# A helical minibinder against NAD(P)H-quinone oxidoreductase subunit I

The starting design was a 67-residue minibinder that laid its first and third helices against a largely helical surface. Its target was an Atribacterota protein annotated as NAD(P)H-quinone oxidoreductase subunit I, chloroplastic. All structures and effects on binding described here were computational predictions, not measurements.

Target sequence: MFESILIDLAKKLLREKTVDLIIGYGSTHYPFRTEPIVINQEEQADALVWNPFCGNNLARYLKYYKNTQHKIALMVKGCDSRAVQVLLKEDQIKRDRLYLIGLSCPGLVNREKLQKQFPQASPEDFEWKETGWFYRGEQIDPELFLEKTCLRCRYPNPPEYDQLIGKLQTTSPYQTYQKDYLDPIDNLSSEERWDRWSKEMRKCIRCYACRNSCPLCYCQECFADSTQPQWVSPAPTPSDNFLFHLVRTMHMAGRCVECGACERACPVSIPIAQLPLKVEAIIREQFQFEAGTDQESAAPLLTYRENDPGDFVK

Starting binder: DDDEEKAMRLMAEFFLEILAGKATKKRVLRYIEEMDDMYEDVDDEELKELLRLFRRLAYAIYRWLNN

This is the structural model for those sequences.
Amino acid sequence: MFESILIDLAKKLLREKTVDLIIGYGSTHYPFRTEPIVINQEEQADALVWNPFCGNNLARYLKYYKNTQHKIALMVKGCDSRAVQVLLKEDQIKRDRLYLIGLSCPGLVNREKLQKQFPQASPEDFEWKETGWFYRGEQIDPELFLEKTCLRCRYPNPPEYDQLIGKLQTTSPYQTYQKDYLDPIDNLSSEERWDRWSKEMRKCIRCYACRNSCPLCYCQECFADSTQPQWVSPAPTPSDNFLFHLVRTMHMAGRCVECGACERACPVSIPIAQLPLKVEAIIREQFQFEAGTDQESAAPLLTYRENDPGDFVK
Amino acid sequence: DDDEEKAMRLMAEFFLEILAGKATKKRVLRYIEEMDDMYEDVDDEELKELLRLFRRLAYAIYRWLNN
Repeated sequence: MFESILIDLAKKLLREKTVDLIIGYGSTHYPFRTEPIVINQEEQADALVWNPFCGNNLARYLKYYKNTQHKIALMVKGCDSRAVQVLLKEDQIKRDRLYLIGLSCPGLVNREKLQKQFPQASPEDFEWKETGWFYRGEQIDPELFLEKTCLRCRYPNPPEYDQLIGKLQTTSPYQTYQKDYLDPIDNLSSEERWDRWSKEMRKCIRCYACRNSCPLCYCQECFADSTQPQWVSPAPTPSDNFLFHLVRTMHMAGRCVECGACERACPVSIPIAQLPLKVEAIIREQFQFEAGTDQESAAPLLTYRENDPGDFVK
Repeated sequence: DDDEEKAMRLMAEFFLEILAGKATKKRVLRYIEEMDDMYEDVDDEELKELLRLFRRLAYAIYRWLNN
């Protein structure tokens, strides 16, 4: 099992003082949920898990160590590794502070879809293999239970790692499953798009779960939190909600690693990842650029530049 | 307040149209003109800054569109 190999590596890294701490996933009381954990002692490594419920983009937690000298091991699935590469280019942490434990990702399970399709399932009923997904020994359609953003994933393998656990996938298995995820933007008239998104913005409670889950929303003072000047009011009015999401989406242009963590975090199920994912699709098509894939060219649109984000926070 | 709502809608409609892949050079120029007009109408300095930022995005998109 890959978990035993992962645990053995984690123990070695801590015992040998190769790293000061490891950021990974641990179990919770709910069998289909994991949480990020930080361990700093060899004996704690037995808590680490790797499964399709490991939904956090763990690169998000690196911002808490920017101003320390810690050497950090980080579990990275494909989108986590892409996010680390963006953080390195943006000078938010140095590469020599990191030990990247790479994991090929089969996609993340949407718990609501899983419970609807398999209400009596236990985690041990599911198995993912190179040939596909299985429920109690029978092959099943991943569209029934995987996150829509993972059904469009082009980088199941981490582009950068120091040690790989398991095997790399030879193809991107899912791109043909979720062709219509972005279609609600593409196929509507201007008035229909406005009406659709205004309706979504009325659902928003401005909890900021989407921002707080994003590995690349690391500014010490976000434009949304500023009181002088106040860019958006704290009230969750539809107009101010829309402004928040548009500005965040524009800030993410050319930086988003398409992980979908923002949408997964939304308690009212706004399909909020559609905005940055569509921006990245345009950038990919027009400029042959994908964030966090070791391409050396500067992002072609209003992407992060040295000193740029301060325009919204003064 | 009505001007603030109109400015927000203009920026949102622009952004969503770009995301839909429907924009042409002519269409984007029209958005730039509307943003410039709205800039003169809005009193809120933060909203003026947002209009300037969206105008910058619109101009960048204008330069790389073929049609």

Along binder helix 1, Met8, Ala12, Phe15, Leu16 and Leu19 formed a nonpolar stripe facing target Trp194, Trp197, Phe242, Leu243, Leu246 and Val279. Beside it, binder Arg9 paired with target Glu191. Helix 3 reached from target Trp231, past Met250, to Phe287. Throughout, residues numbered above 67 belong to the target and the rest to the binder. Each mutant was compared with the incumbent, the best design up to that point.

## 1. L16V and L57Y

In the L16V/L57Y mutant, predicted recognition of the target was poorer. Binder Leu16 had rested against target Arg193 and Trp197, and Leu57 against Met250. Valine shortened the first side chain, while tyrosine added a ring and a hydroxyl to the second. The mutant could not be placed reliably, and either change may have been responsible.

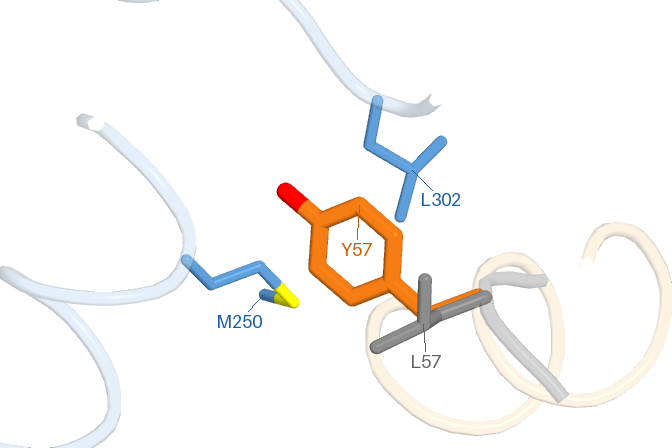
L57Y overlaid on the earlier pose, with the old side chain gray, the new one orange, and target Met250 and Leu302 blue. Only one of the repeated predictions is pictured each time, with dashes for its possible hydrogen bonds; the description keeps to bonds found in a majority of the models.

## 2. L19P and K22E

The binder bearing L19P and K22E was predicted to stick to the target worse than the incumbent. Leu19 had touched target Leu275, Lys278 and Val279, with a backbone hydrogen bond to Lys278, while Lys22 had grazed Asp186. No dependable pose emerged, but proline may have distorted the helix, and glutamate may have repelled the aspartate.

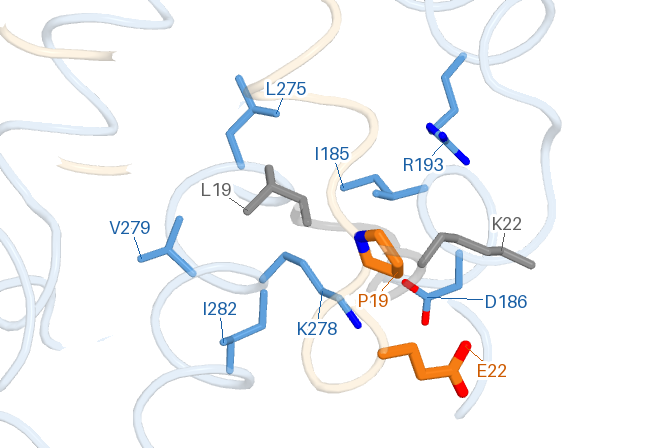
L19P and K22E overlaid on the earlier pose, near target Asp186, Leu275, Lys278 and Val279.

## 3. L19W and A20R

Bearing L19W and A20R, the binder was expected to bind less strongly. Ala20 had fitted against target Ile185 and Arg193, next to the Leu19 site. The new contacts were uncertain, although two larger side chains could have crowded this corner, one of them bringing positive charge toward Arg193.

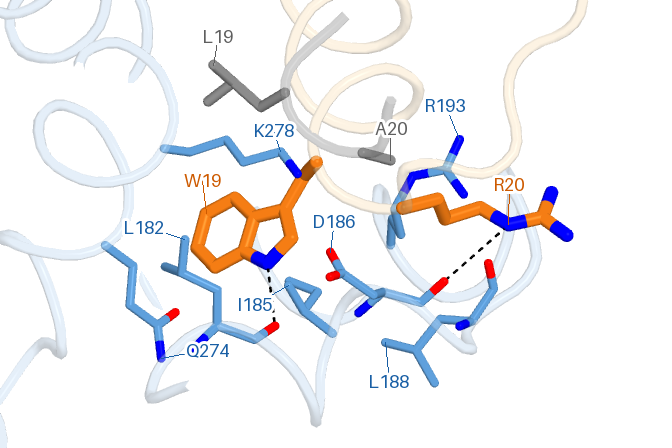
L19W and A20R with target Ile185, Asp186, Arg193 and Lys278.

## 4. L19E and A20H

In the L19E/A20H mutant, computed recognition was far poorer. Polar groups replaced two nonpolar side chains that had covered target Ile185, Leu275 and Val279. Glutamate could in principle have paired with target Lys278, but no trustworthy pose supported this. Loss of nonpolar packing was a plausible cause.

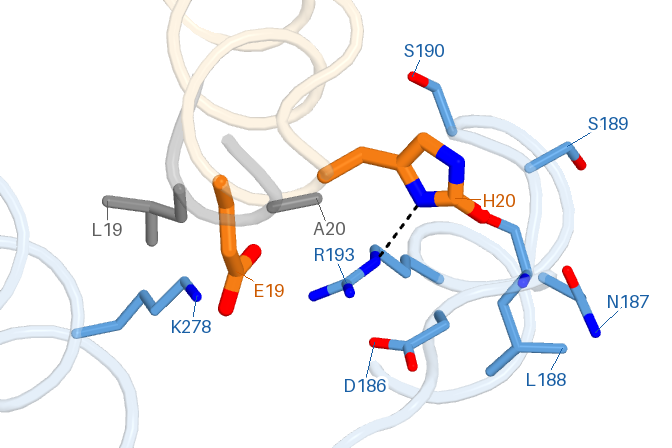
L19E and A20H with target Asp186, Ser190, Arg193 and Lys278.

## 5. E5D and L19A

The binder carrying E5D and L19A was modelled as holding the target less well than the incumbent. Both changes shortened a side chain, which may have broken the hydrogen bond from Glu5 to target Ser239 and left a gap beside Leu275 and Val279. The mutant's placement was unresolved.

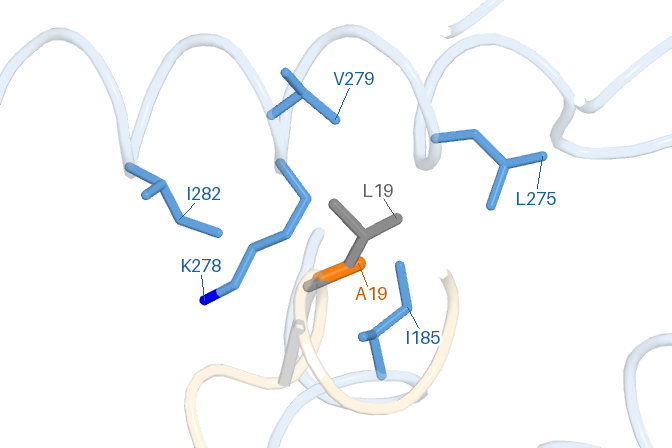
L19A with target Leu275, Lys278 and Val279.

## 6. F15N and L53I

With F15N and L53I, predicted binding was far weaker. Binder Phe15 had lain against target Leu246, Thr249 and Val279, and Leu53 against Met250. Exchanging a central aromatic ring for a small amide seemed the harsher change, but the two were not separated, and no reliable pose was found.

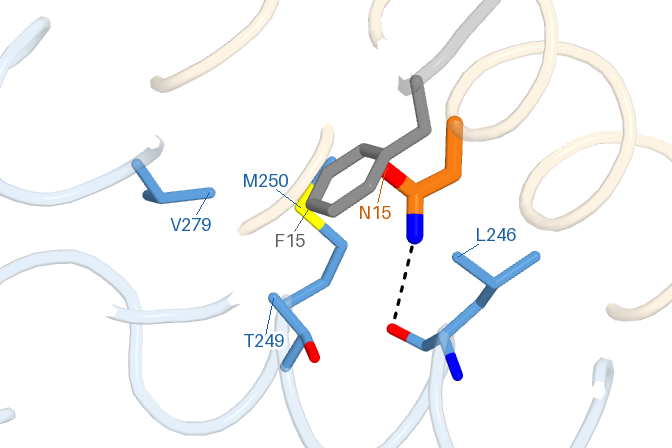
F15N with target Leu246, Thr249, Met250 and Val279.

## 7. E5R and A12D

In the E5R/A12D mutant, recognition was predicted to decline. Binder Ala12 had nestled against target Trp194 and Phe242, where a carboxylate would probably be costly to bury. Arginine also reversed the charge of the residue that had bonded to Ser239. Where the new side chains lay remained unclear.

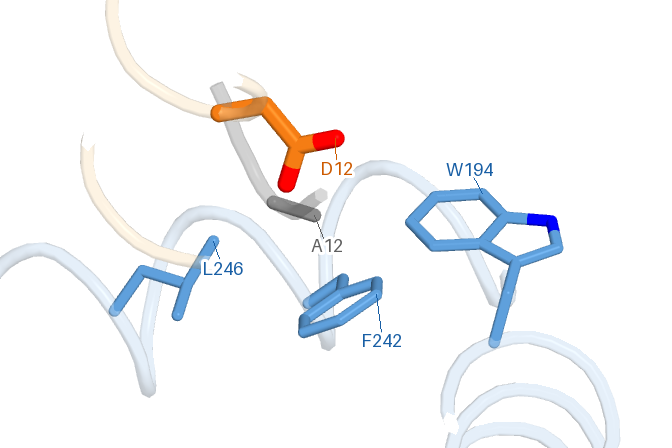
A12D with target Trp194, Phe242 and Leu246.

## 8. E5D and L16H

The binder bearing E5D and L16H was expected to adhere worse than the incumbent. Histidine, being more polar than leucine, may have suited target Trp197 and the stem of Arg193 poorly, and aspartate may have fallen short of Ser239. There was no firm pose against which to check either idea.

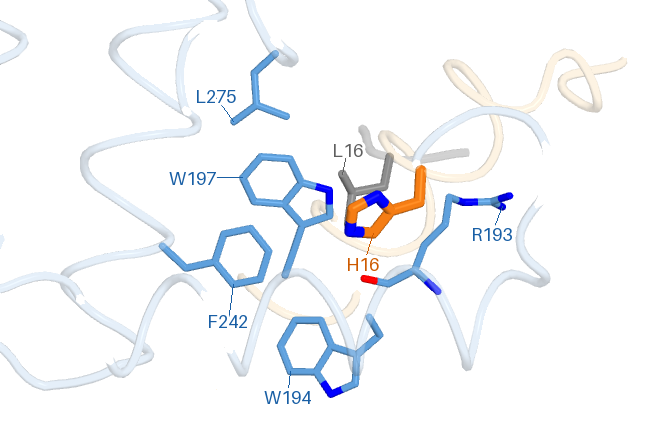
L16H overlaid on the earlier pose, near target Arg193, Trp194 and Trp197.

## 9. A12R and E13V

Bearing A12R and E13V, the binder had lower predicted affinity. Valine removed a negative charge that had sat close to target Glu191, but arginine put a long, charged chain where a methyl group had met Trp194 and Phe242. Crowding may have outweighed any electrostatic relief, though the bound arrangement was uncertain.

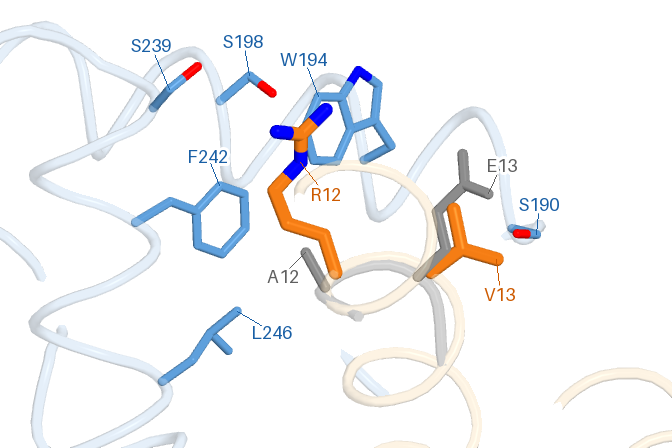
A12R and E13V overlaid on the earlier pose, near target Ser190, Trp194 and Phe242.

## 10. L19A and W64R

In the L19A/W64R mutant, modelled recognition was poorer. Binder Trp64 had leaned on target Gln286 and Phe287, so replacing it while trimming Leu19 may have weakened the packing of both helices. No settled pose showed what took the place of those contacts.

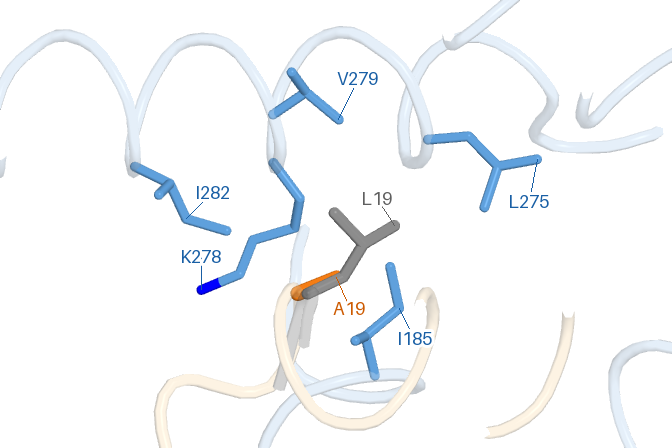
L19A with target Ile185, Leu275, Val279 and Ile282.

## 11. L19N and W64I

The binder carrying L19N and W64I was predicted to grip the target less well than the incumbent. Position 64 stayed nonpolar, while position 19 received an amide, probably a poor partner for target Leu275 and Val279. The pose was again doubtful, but the recurring losses suggested that Leu19 mattered.

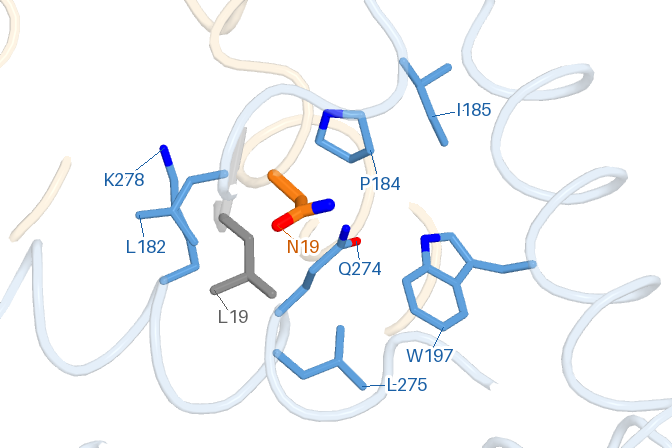
L19N with target Ile185, Trp197, Leu275 and Lys278.

## 12. M8K and L16Y

With M8K and L16Y, computed binding was weaker, and the starting design remained the incumbent. Met8 had lain across target Ser239, Phe242 and Leu243. Lysine brought charge to that mostly nonpolar site, and tyrosine may have been too bulky beside Trp197. The new contacts could not be assigned.

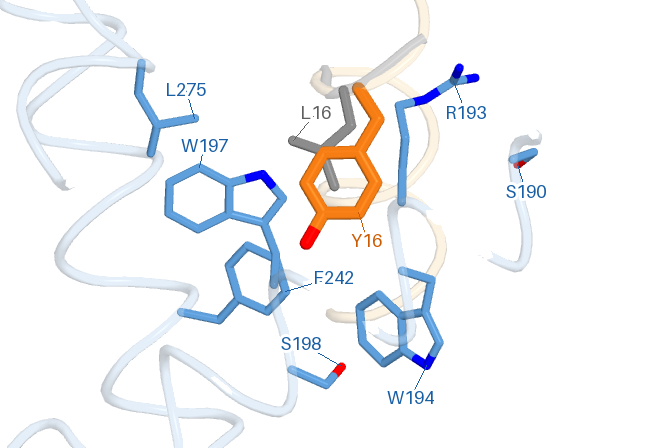
L16Y overlaid on the earlier pose, near target Arg193, Trp194, Trp197 and Phe242.

## 13. I18F and L57F

In the I18F/L57F mutant, predicted recognition was far better, and both changes were carried forward. Ile18 had scarcely reached target Ile282, whereas Phe18 pressed against it. Phe57 kept leucine's contact with Met250. Elsewhere, binder Phe54 gained target Leu243 and Arg55 hydrogen-bonded to the backbone of Pro309, while Glu46 left Trp231.

The larger rings probably filled nonpolar space more completely, although neither was tested alone. Position 57 evidently had room for a ring, so the loss in the first mutant may have reflected the tyrosine hydroxyl or the accompanying L16V.

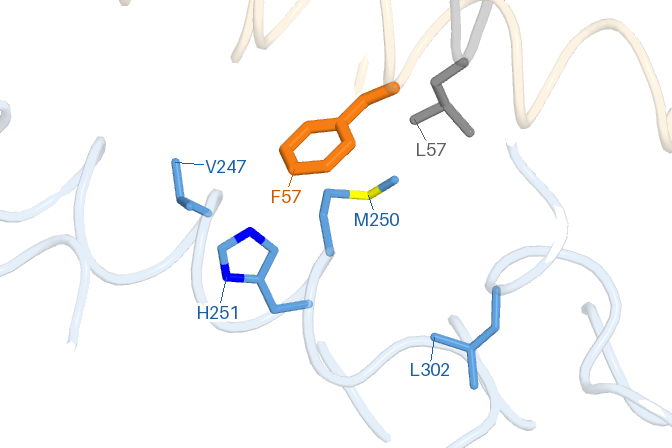
L57F with target Val247, Met250, His251 and Leu302.

## 14. E17D and L53E

The binder bearing E17D and L53E was predicted to stick better than the incumbent, and replaced it. Glu17 had only brushed target Arg193, but the shorter Asp17 formed a salt bridge with it and a hydrogen bond to Ser190. Leu53 had by now been resting on target Val247. Glu53 instead lay against Trp231 and hydrogen-bonded to His251.

These polar pairings apparently outweighed losses elsewhere, including a salt bridge between binder Arg63 and target Asp308. The share of each change was unknown.

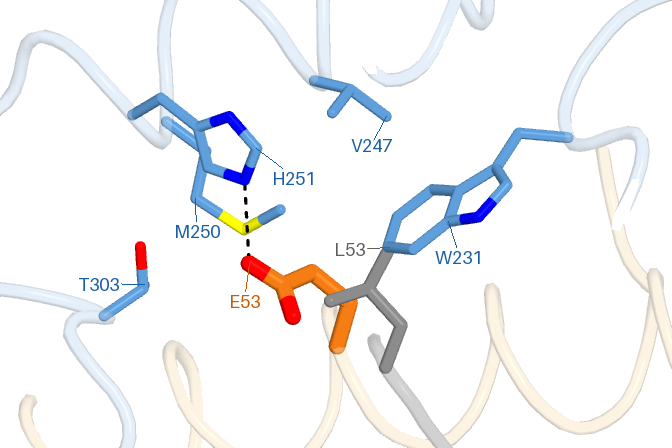
L53E with target Trp231, Val247 and His251.

## 15. E46G and W64Q

Bearing E46G and W64Q, the binder was expected to bind far more strongly, and it became the incumbent. Glycine largely gave up the contacts of Glu46 with target Pro229 and Gln230. Gln64 lost tryptophan's contact with Gln286 but kept Phe287, and it both touched Leu301 and hydrogen-bonded to its backbone.

Binder Ile61 also reached Leu301, Arg56 met Thr303 and Glu49 regained Trp231, although Leu19 left Leu275. Helix 3 may have settled closer to the target loop carrying Leu301, helped by either change or both.

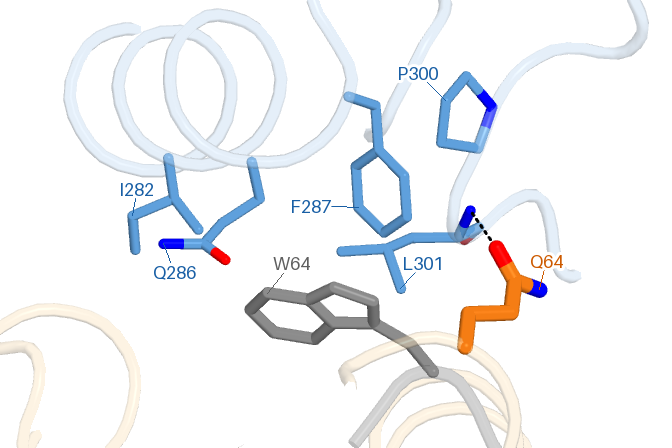
W64Q with target Gln286, Phe287, Pro300 and Leu301.

## 16. E13D and Y59K

In the E13D/Y59K mutant, predicted recognition was about the same, and neither change was kept. Position 13 only skimmed target Ser190 with either acid, and position 59 had no consistent partner before or after. Their peripheral location probably explained the tolerance, despite some reshuffling of other contacts.

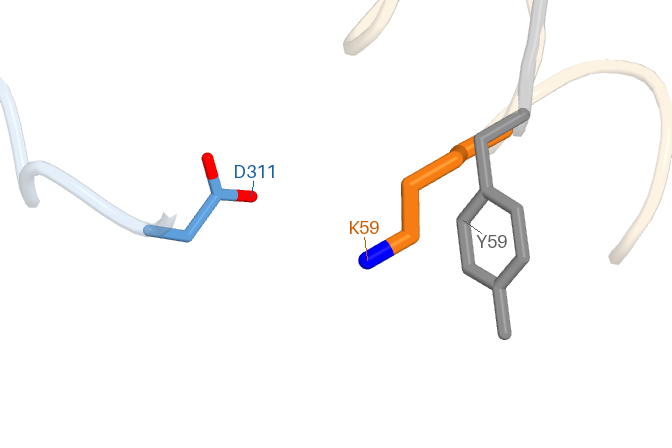
Y59K with target Asp311.

## 17. M8I and L19G

The binder bearing M8I and L19G was computed to hold the target far worse than the incumbent. Ile8 retained target Ser239 and Leu243 but exchanged Trp194 for Phe242. Gly19 lost leucine's packing against Lys278 and Val279, and neighbouring Phe18 and Ala20 also lost nonpolar partners. Glycine may have both opened a cavity and loosened the helix, though a cost from M8I could not be excluded.

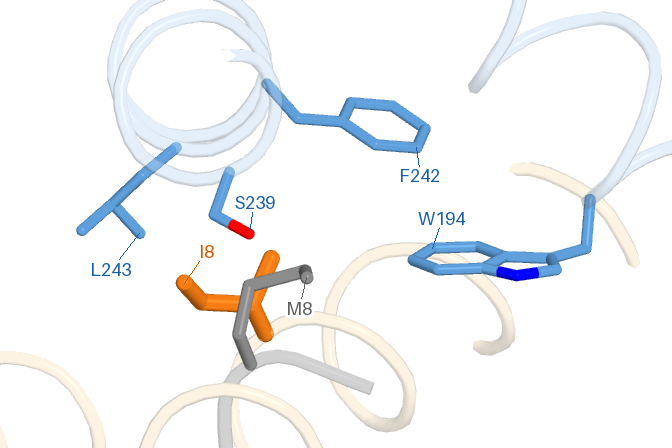
M8I with target Trp194, Ser239, Phe242 and Leu243.

## The resulting design

The best design was mutant 15, which carried E17D, I18F, E46G, L53E, L57F and W64Q. It was predicted to bind far better than the start, and its interface was modelled with confidence.

Final binder: DDDEEKAMRLMAEFFLDFLAGKATKKRVLRYIEEMDDMYEDVDDEGLKELLREFRRFAYAIYRQLNN

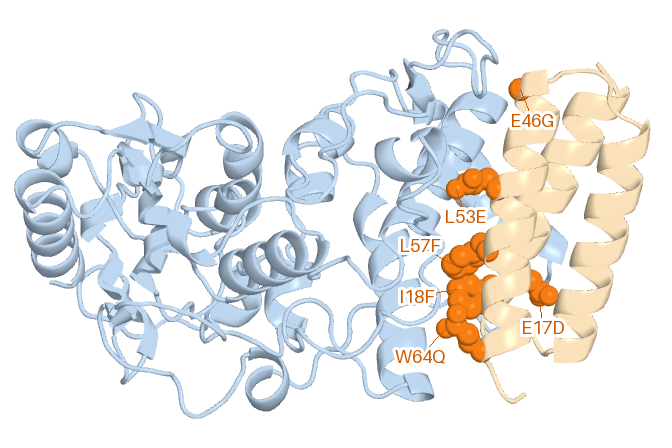
The final complex, with the target pale blue, the binder pale orange and the changed side chains as orange spheres.

## What the target wanted from a binder

The predictions favored a nonpolar face on helix 1: Met8 against target Leu243, a small Ala12 against Trp194 and Phe242, aromatic Phe15 against Leu246, Leu16 against Trp197, and Leu19 against Lys278 and Val279. Further rings extended this core, with Phe18 on target Ile282 and Phe54 and Phe57 around Met250.

At the margins they favored polar side chains within reach of a partner: Arg9 with target Glu191, Asp17 with Arg193, Glu53 with His251, and Gln64 with the Leu301 backbone. Glycine was accommodated at position 46, as were aspartate at 13 and lysine at 59.

They disfavored mutants that put charge at binder position 8 or 12, bulk at 12 or 20, or a small polar residue at 15, and every mutant that replaced Leu16 or Leu19. Since all changes came in pairs, these preferences were inferences, but together they favored preserving the helix 1 stripe and adding packing and hydrogen bonds around it.